# Mutating a nanobody against methylglutaconyl-CoA hydratase

The target is methylglutaconyl-CoA hydratase from Bacteroidota: MNDIVLFEKSNRIGKITLNRPEKRNAMSPELVSGLLEILDRVENEEDVKVVILAAAGKAFCAGADLAYIQKMQEFTPEENLEDSKRLMSLFDRIYNFPKPIIAAVQGHALAGGCGLVTVCDFAFAVPEALFGYTEVRIGFIPALVSVFLQEQIGAAKTQELLLSGDLISAQRAADLGIITESVESDHLMEKVTEFAEKLVEKNSANSMRATKLLLRNIHREERDQKLLLAAKMNAESRSHQDCKDGIAAFLNKETPNW

The starting nanobody, numbered sequentially along its chain: QLQLVESGGGLVQAGGSLRLSCTASGRVLYMGWFRQGPGKEREFVARIFLDDNTIYYADSVKGRFTISRDNAKNTLYLQMNSLKSEDTAVYYCAAVGADEFQLFLEGESWGKGTRVTVSS

A model of the two together, with the target as the first chain:
């Protein structure tokens, strides 16, 4: 039994929970594959109309599993590209999922973990959650998320966040349009559940699906091309010495010298 | 590594006031206060995000506690008024260093705490 991604359903709401809290829900191959498998199952669940994406533990998601990426740095460019495309497929799958997905962000969402929040349709976060696209701090690049984020908040704010690698508050994320609302910690799941119930009760499932499909198709051709470019750049960036140095420093609990 | 030093705790009668302070050794993104009462889990009290001055208070302290800061001294204050016996706890300062590379592995940096006892 693999408990790394949990699924439960109730009252036409499917709840998917990232369950690798001891590693701050970092996206290992097992977590990515488990999440993709659950999404495939949930698409075919007739009695699931709305999806909640939640996470166990103190953090929502720390981004990519850097120990795994360090190991991949020893593999071929083709193997790294295939790995990068699997991550691309996860973000693309959530973004295009034919049912609404609501993120319940109980803790920090960083790098690719902030990317998971970015591609959901709605997101509610506790005030103590920090958000950031921190890849440049570790010698990496925020390749995949940049495509989605620039479409959402525009070029100036996207480059500000992605080039600085700065962390922002949940309220700042809400003001920028990255998340829907900041919600007090002891009311997060209540708020998310109430919002999901509203969608279940008030809206046509077919109309929500068709509306999301329409929105995702407005710039679909360009976005698909740029996602493939981003996947390639992500894979290539893994071989740069700065990325090797940054990941090694992180894993050894040291600070890199740039 | 970010260091946090709390002070200002003590014994006070119900209805009284105390001011806690916390000094950080480096640049911080946010600072805040948590507390842990006897036999209880650590709970949020108040925090401030230093880039936009957004302030949050726990419902249990709204209207009674006020957070403020002195940027020149890199110090956060918690003014606690109308204290109740339920406010008895060890109060911990927490911060996220703005330059901390290891943020997500380690989370917030924490002080050693300062004890507040409210007698009736």
């Amino acid at each position: 039994m693999n408990d790394i991604v949990l699924f439960e359903k109730s009252n036409r709401i499917g709840k998917i929970t990232l369950n690798r809290p001891e590693k701050r829900n970092a996206m290992s191959p097992e977590l990515v594959s488990g999440l993709l498998e659950i999404l495939d199952r949930v698409e075919n669940e007739e009695d699931v109309k709305v999806v909640i994406l939640a996470a166990a533990g103190k953090a929502f998601c720390a981004g990519a599993d850097l120990a795994y990426i360090q190991k991949m740095q020893e593999f071929t460019p083709e193997e790294n590209l295939e790995d990068s495309k699997r991550l691309m497929s996860l973000f693309d799958r959530i973004y295009n999922f034919p049912k609404p997905i609501i993120a319940a962000v109980q803790g920090h969402a960083l790098a690719g973990g902030c990317g998971l929040v970015t591609v959901c349709d709605f997101a509610f976060a506790v005030p103590e959650a920090l958000f950031g696209y921190t890849e440049v701090r570790i010698g990496f690049i925020p390749a995949l998320v940049s495509v989605f984020l620039q479409e959402q908040i525009g070029a100036a704010k996207t480059q500000e966040l992605l080039l600085s690698g700065d962390l922002i508050s949940a309220q700042r994320a809400a003001d920028l349009g990255i998340i829907t609302e900041s919600v007090e910690s002891d009311h997060l799941m209540e708020k998310v559940t109430e919002f999901a119930e509203k969608l279940v009760e008030k809206n046509s499932a077919n109309s929500m699906r068709a509306t999301k499909l329409l929105l995702r198709n407005i710039h679909r051709e360009e976005r698909d091309q740029k996602l493939l470019l981003a996947a390639k750049m992500n894979a290539e960036s893994r071989s740069h010495q700065d990325c090797k140095d940054g990941i090694a420093a992180f894993l050894n609990k040291e600070t890199p010298n740039w | 590594q970010l260091q946090l030093v709390e002070s200002g705790g003590g014994l006070v009668q119900a209805g009284g006031s105390l001011r806690l302070s916390c000094t950080a050794s480096g640049r911080v993104l946010y600072m805040g206060w948590f507390r842990q009462g006897p036999g209880k889990e650590r709970e949020f009290v108040a925090r401030i995000f230093l880039d936009d001055n957004t302030i949050y208070y726990a419902d249990s302290v709204k209207g009674r506690f006020t957070i403020s800061r002195d940027n020149a001294k890199n110090t956060l204050y918690l003014q606690m008024n109308s204290l109740k016996s339920e406010d008895t706890a060890v109060y911990y300062c927490a911060a996220v260093g703005a330059d901390e590379f290891q943020l997500f592995l380690e989370g917030e940096s924490w002080g050693k705490g300062t004890r507040v006892t409210v007698s009736s």

All structures and outcomes here are computed predictions, not measurements.

## L105P

Q: The starting binder has no reliably modelled position on the target, so its L105 has no known partners. What does L105P do?

A: The design scores level with the start, which remains the running best. Its placement is still uncertain, leaving no contacts to interpret.

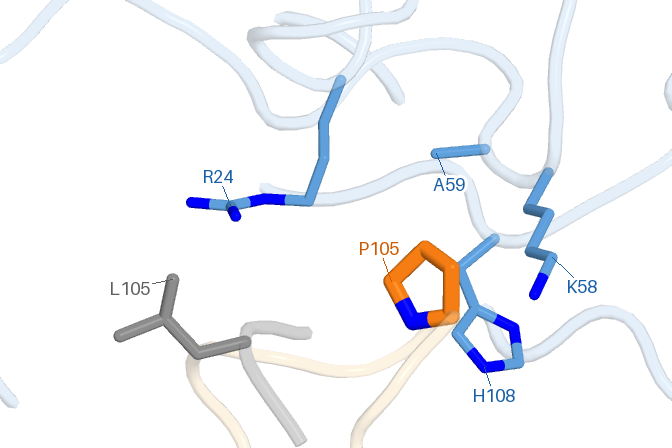
L105P, with the old binder overlaid on the new pose, the old side chain gray, the new one orange, and target R24, K58, A59 and H108 blue. The close-ups each come from a single predicted structure, whose polar contacts are dashed; the discussion ignores those that don't recur across predictions.

## D51N+Y56N+F104R

Q: From the same unplaced start, what comes of D51N+Y56N+F104R?

A: This scores above the start and becomes the running best. Binder N51 hydrogen-bonds to the backbone of target L167, while binder N56 finds no lasting partner. Binder R104 rests against target F250 and bonds to its backbone, despite the nearby positive charge of target R24. The backbone bonds may anchor the binder, but no single mutation can be credited.

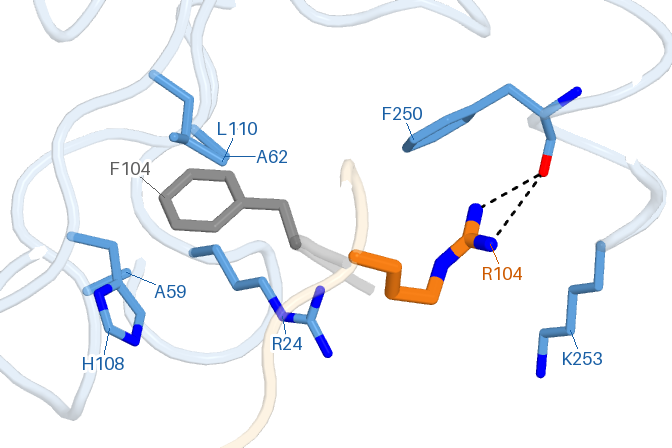
F104R with target R24, A62, H108, L110, F250 and K253.

## Q102G

Q: Binder Q102 only grazes target R137 and L167. What happens when Q102G removes its side chain?

A: The design scores above the running best, and Q102G is kept. Glycine grazes the same residues. Elsewhere, binder D52 and T54 gain hydrogen bonds to target S169, while binder R47 and F49 leave target P127, and R47 loses its salt bridge to target E184. A smaller, more flexible residue may let the binder settle differently.

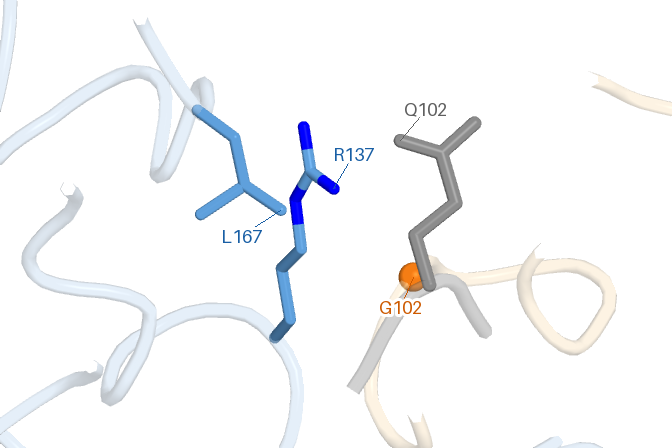
Q102G beside target R137 and L167.

## Y30R+N53G+N56Y

Q: In the binder, Y30 lies against target E128 and L130, N53 has no consistent contact, and N56 brushes target P127. How does Y30R+N53G+N56Y fare?

A: It scores below the running best and is dropped. Binder R30 contacts target E128 and bonds to its backbone but misses L130. Binder G53 remains unpartnered, and Y56 meets target P127 and hydrogen-bonds to S182 and the Q171 backbone. Lost aromatic packing may outweigh those gains, though the mutations cannot be separated here.

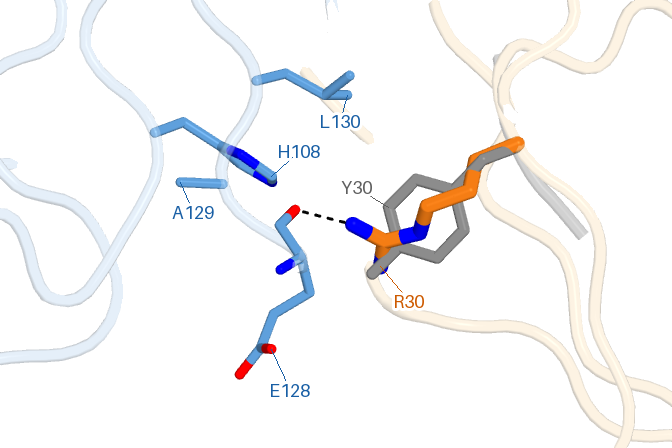
Y30R near target H108, E128, A129 and L130.

## L105F

Q: Binder L105 sits against target H108, L110 and L167. What is the effect of an aromatic ring, L105F?

A: The result falls below the running best, so leucine stays. Phenylalanine keeps those partners and adds target L130, and binder F49 reaches target E128. The contacts do not explain the drop; perhaps the ring is too bulky.

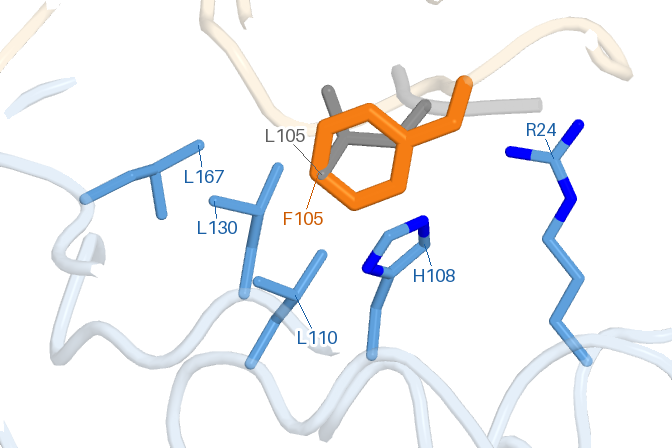
L105F among target R24, H108, L110, L130 and L167.

## N51Y

Q: Binder N51 hydrogen-bonds to the backbone of target L167. Where does N51Y land?

A: Below the running best, so asparagine is retained. Tyrosine leans on target L167 without the bond. Binder R47 and F49 recover their earlier contacts, but packing is lost between binder T54 and target S169, and between binder L103 and target I138. A short amide able to donate a hydrogen bond probably suits this backbone better.

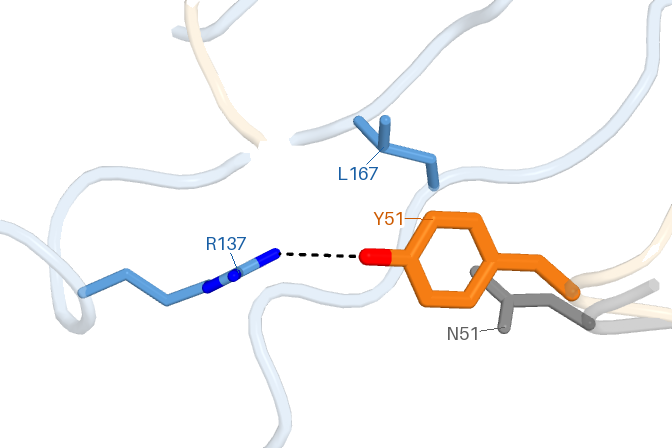
N51Y next to target R137 and L167.

## L50W

Q: Binder L50 makes no stable contact with the target. Does L50W matter?

A: It does: the design scores above the running best and replaces it. Tryptophan has no stable contact either, but binder Y30 now bonds to the backbone of target E128, and binder R47 packs against that glutamate. The benefit seems indirect, perhaps through repositioning nearby binder residues.

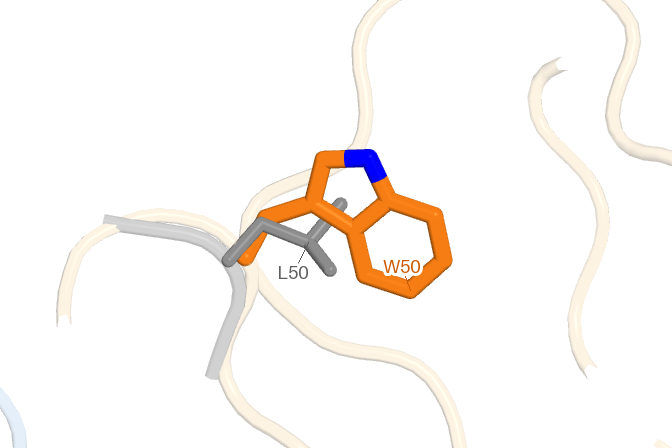
L50W, with no target residue near enough to draw.

## D52H+F101Y+R104F

Q: Binder D52 hydrogen-bonds to target S169. Binder F101 contacts target I138, A249, F250, E254 and P256, and binder R104 touches target F250 and K253, bonding to the F250 backbone. What follows from D52H+F101Y+R104F?

A: The design scores far below the running best and is discarded. The binder can no longer be placed reliably. Lost hydrogen bonds or a hydroxyl in a largely nonpolar site could be responsible, but the causes are entangled.

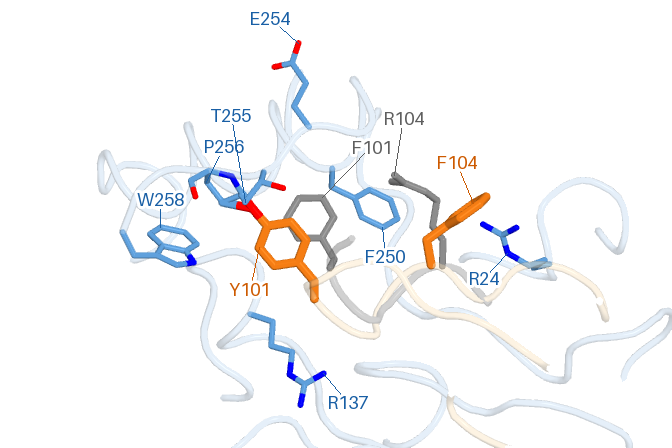
F101Y+R104F with target R24, R137, F250, E254 and P256.

## L105P

Q: Binder L105 now touches target H108, L110 and L130. What does L105P do in this setting?

A: This time it scores above the running best and is carried forward. Proline keeps those partners and adds target L167. Binder F101 gains target R137, while binder R104 leaves target K253, meets L110 and bonds to the A62 backbone. The compact ring may stiffen the loop in a useful shape, which apparently helps only once the surrounding interface exists.

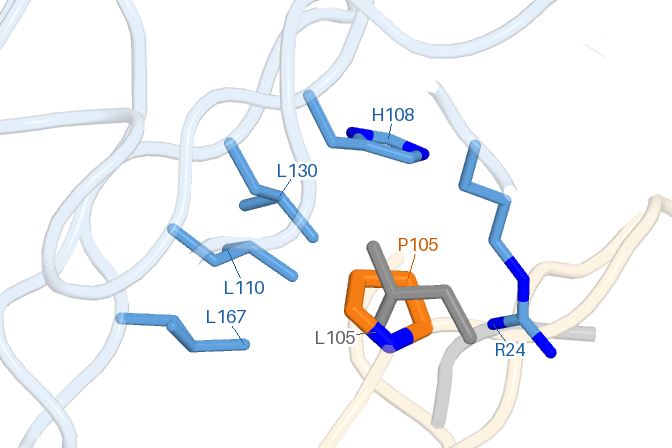
L105P among target R24, H108, L110, L130 and L167.

## R104Q

Q: Binder R104 bonds to the backbone of target A62 and lies along L110 and F250. What if R104Q removes its charge?

A: The design scores about level, and the running best keeps arginine. Glutamine preserves the packing and both touches and hydrogen-bonds to target R24, while the backbone of binder E100 bonds to target T255. A long side chain with a polar tip seems sufficient, charged or not.

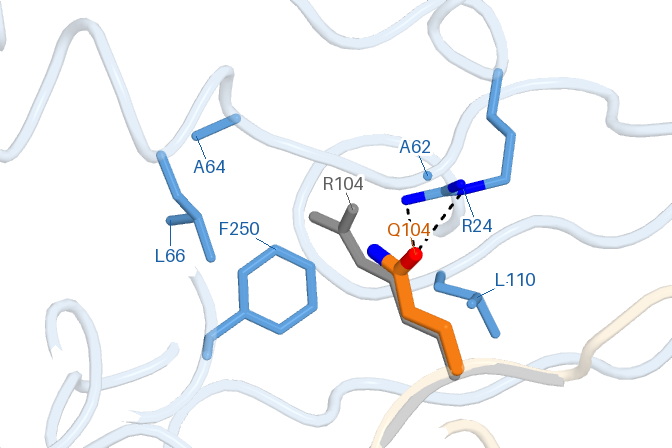
R104Q with target R24, A62, L110 and F250.

## F49H+D52S+L103N

Q: Binder F49 covers target L130 and S169, binder D52 bonds to that serine's backbone and side chain, and binder L103 nestles against target T134, I138 and F250. How does F49H+D52S+L103N compare?

A: It lands far below the running best and is not kept. No dependable pose remains. Making nonpolar contacts polar plausibly costs packing, and the shorter serine may not reach target S169, but no mutation is tested alone.

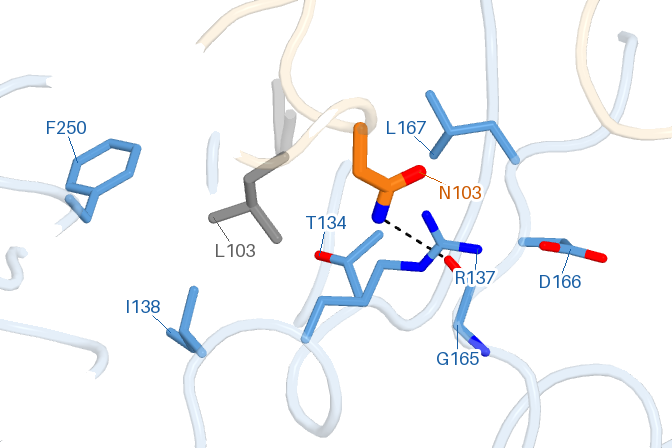
L103N near target T134, R137, I138, L167 and F250.

## G102W

Q: Binder G102 uses its backbone to hydrogen-bond to target R137. What does G102W bring?

A: A design that scores below the running best, so glycine stays. Tryptophan presses on target R137 and I138, and the pose shifts. Binder F101 moves from those residues to target H108, L110 and L130, and binder Y30 loses its hydrogen bond. The large ring likely competes for the space binder F101 occupied.

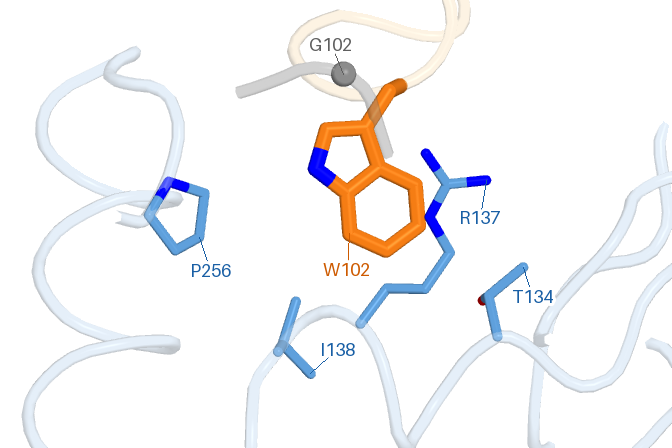
G102W beside target T134, R137, I138 and P256.

## E100P

Q: Binder E100 rests against target K253. How does E100P turn out?

A: It roughly ties with the running best, which is unchanged. Proline touches target T255 instead, and binder D99 meets target F250. However, binder F101 loses target R137, and binder R104 loses its bond to target A62. The gains and losses may cancel.

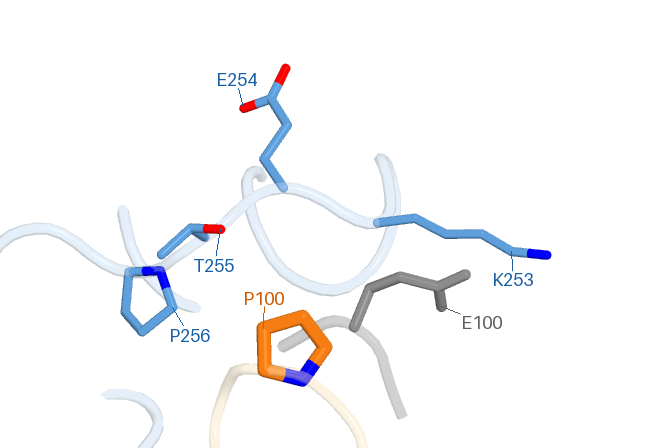
E100P along target K253, E254, T255 and P256.

## R47H+T54H+R104V

Q: Binder R47 forms a salt bridge with target E128. Binder T54 bonds to target S169 and touches Q171, and binder R104 engages target A62, L110 and F250. What about R47H+T54H+R104V?

A: Scoring far below the running best, this design is set aside. Binder H47 just skims target P127, binder H54 retains only target Q171, and binder V104 only target F250. The salt bridge and these positions' hydrogen bonds are gone, as is binder Y30's bond. Their combined loss probably explains the fall.

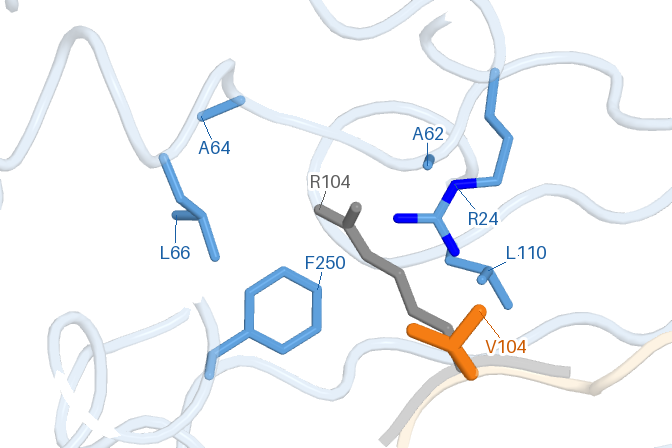
R104V with target R24, A62, L110 and F250.

## Y30R

Q: Binder Y30 lies against target E128 and L130 and bonds to the E128 backbone. What does Y30R do alone?

A: It scores below the running best, so tyrosine remains. Arginine keeps the contacts with target E128, which binder F49 now also touches, but forms no salt bridge and loses target L130. Aromatic packing appears more valuable here than an opposite charge.

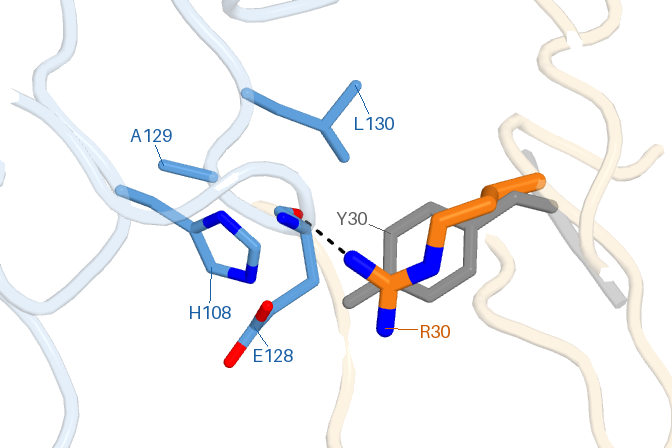
Y30R beside target H108, E128, A129 and L130.

## The final design and what the target wants

The overall best carries L50W+D51N+Y56N+Q102G+F104R+L105P and scores far above the start, with a confidently predicted interface: QLQLVESGGGLVQAGGSLRLSCTASGRVLYMGWFRQGPGKEREFVARIFWNDNTINYADSVKGRFTISRDNAKNTLYLQMNSLKSEDTAVYYCAAVGADEFGLRPEGESWGKGTRVTVSS

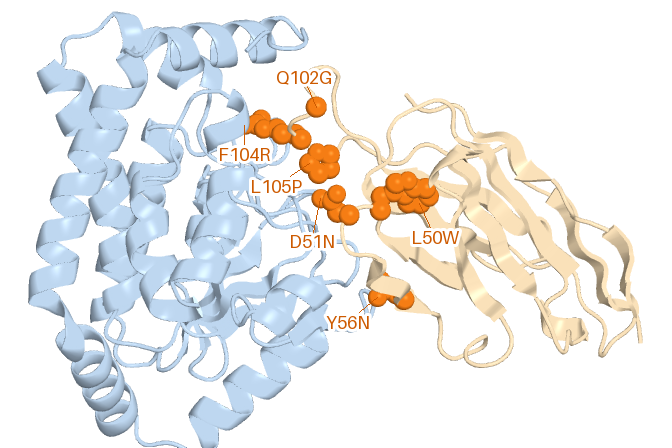
The final complex, with the target pale blue, the binder pale orange and side chains that differ from the start as orange spheres.

The predictions favor a binder loop with nonpolar side chains: F101 and L103 against target I138 and F250, and compact P105 against target H108, L110, L130 and L167. Within that loop, they prefer glycine at 102 and accept arginine or glutamine at 104, while position 100 tolerates proline.

Around the loop, they favor hydrogen bonds from binder N51 to the target L167 backbone and from binder D52 and T54 to target S169. Binder Y30 supplies an aromatic ring against target L130, binder R47 a salt bridge to target E128, and binder W50 seems to help indirectly.

They disfavor bulky aromatics at binder positions 51, 102 and 105, and arginine at 30. The largest predicted losses come from changing several established contacts at once.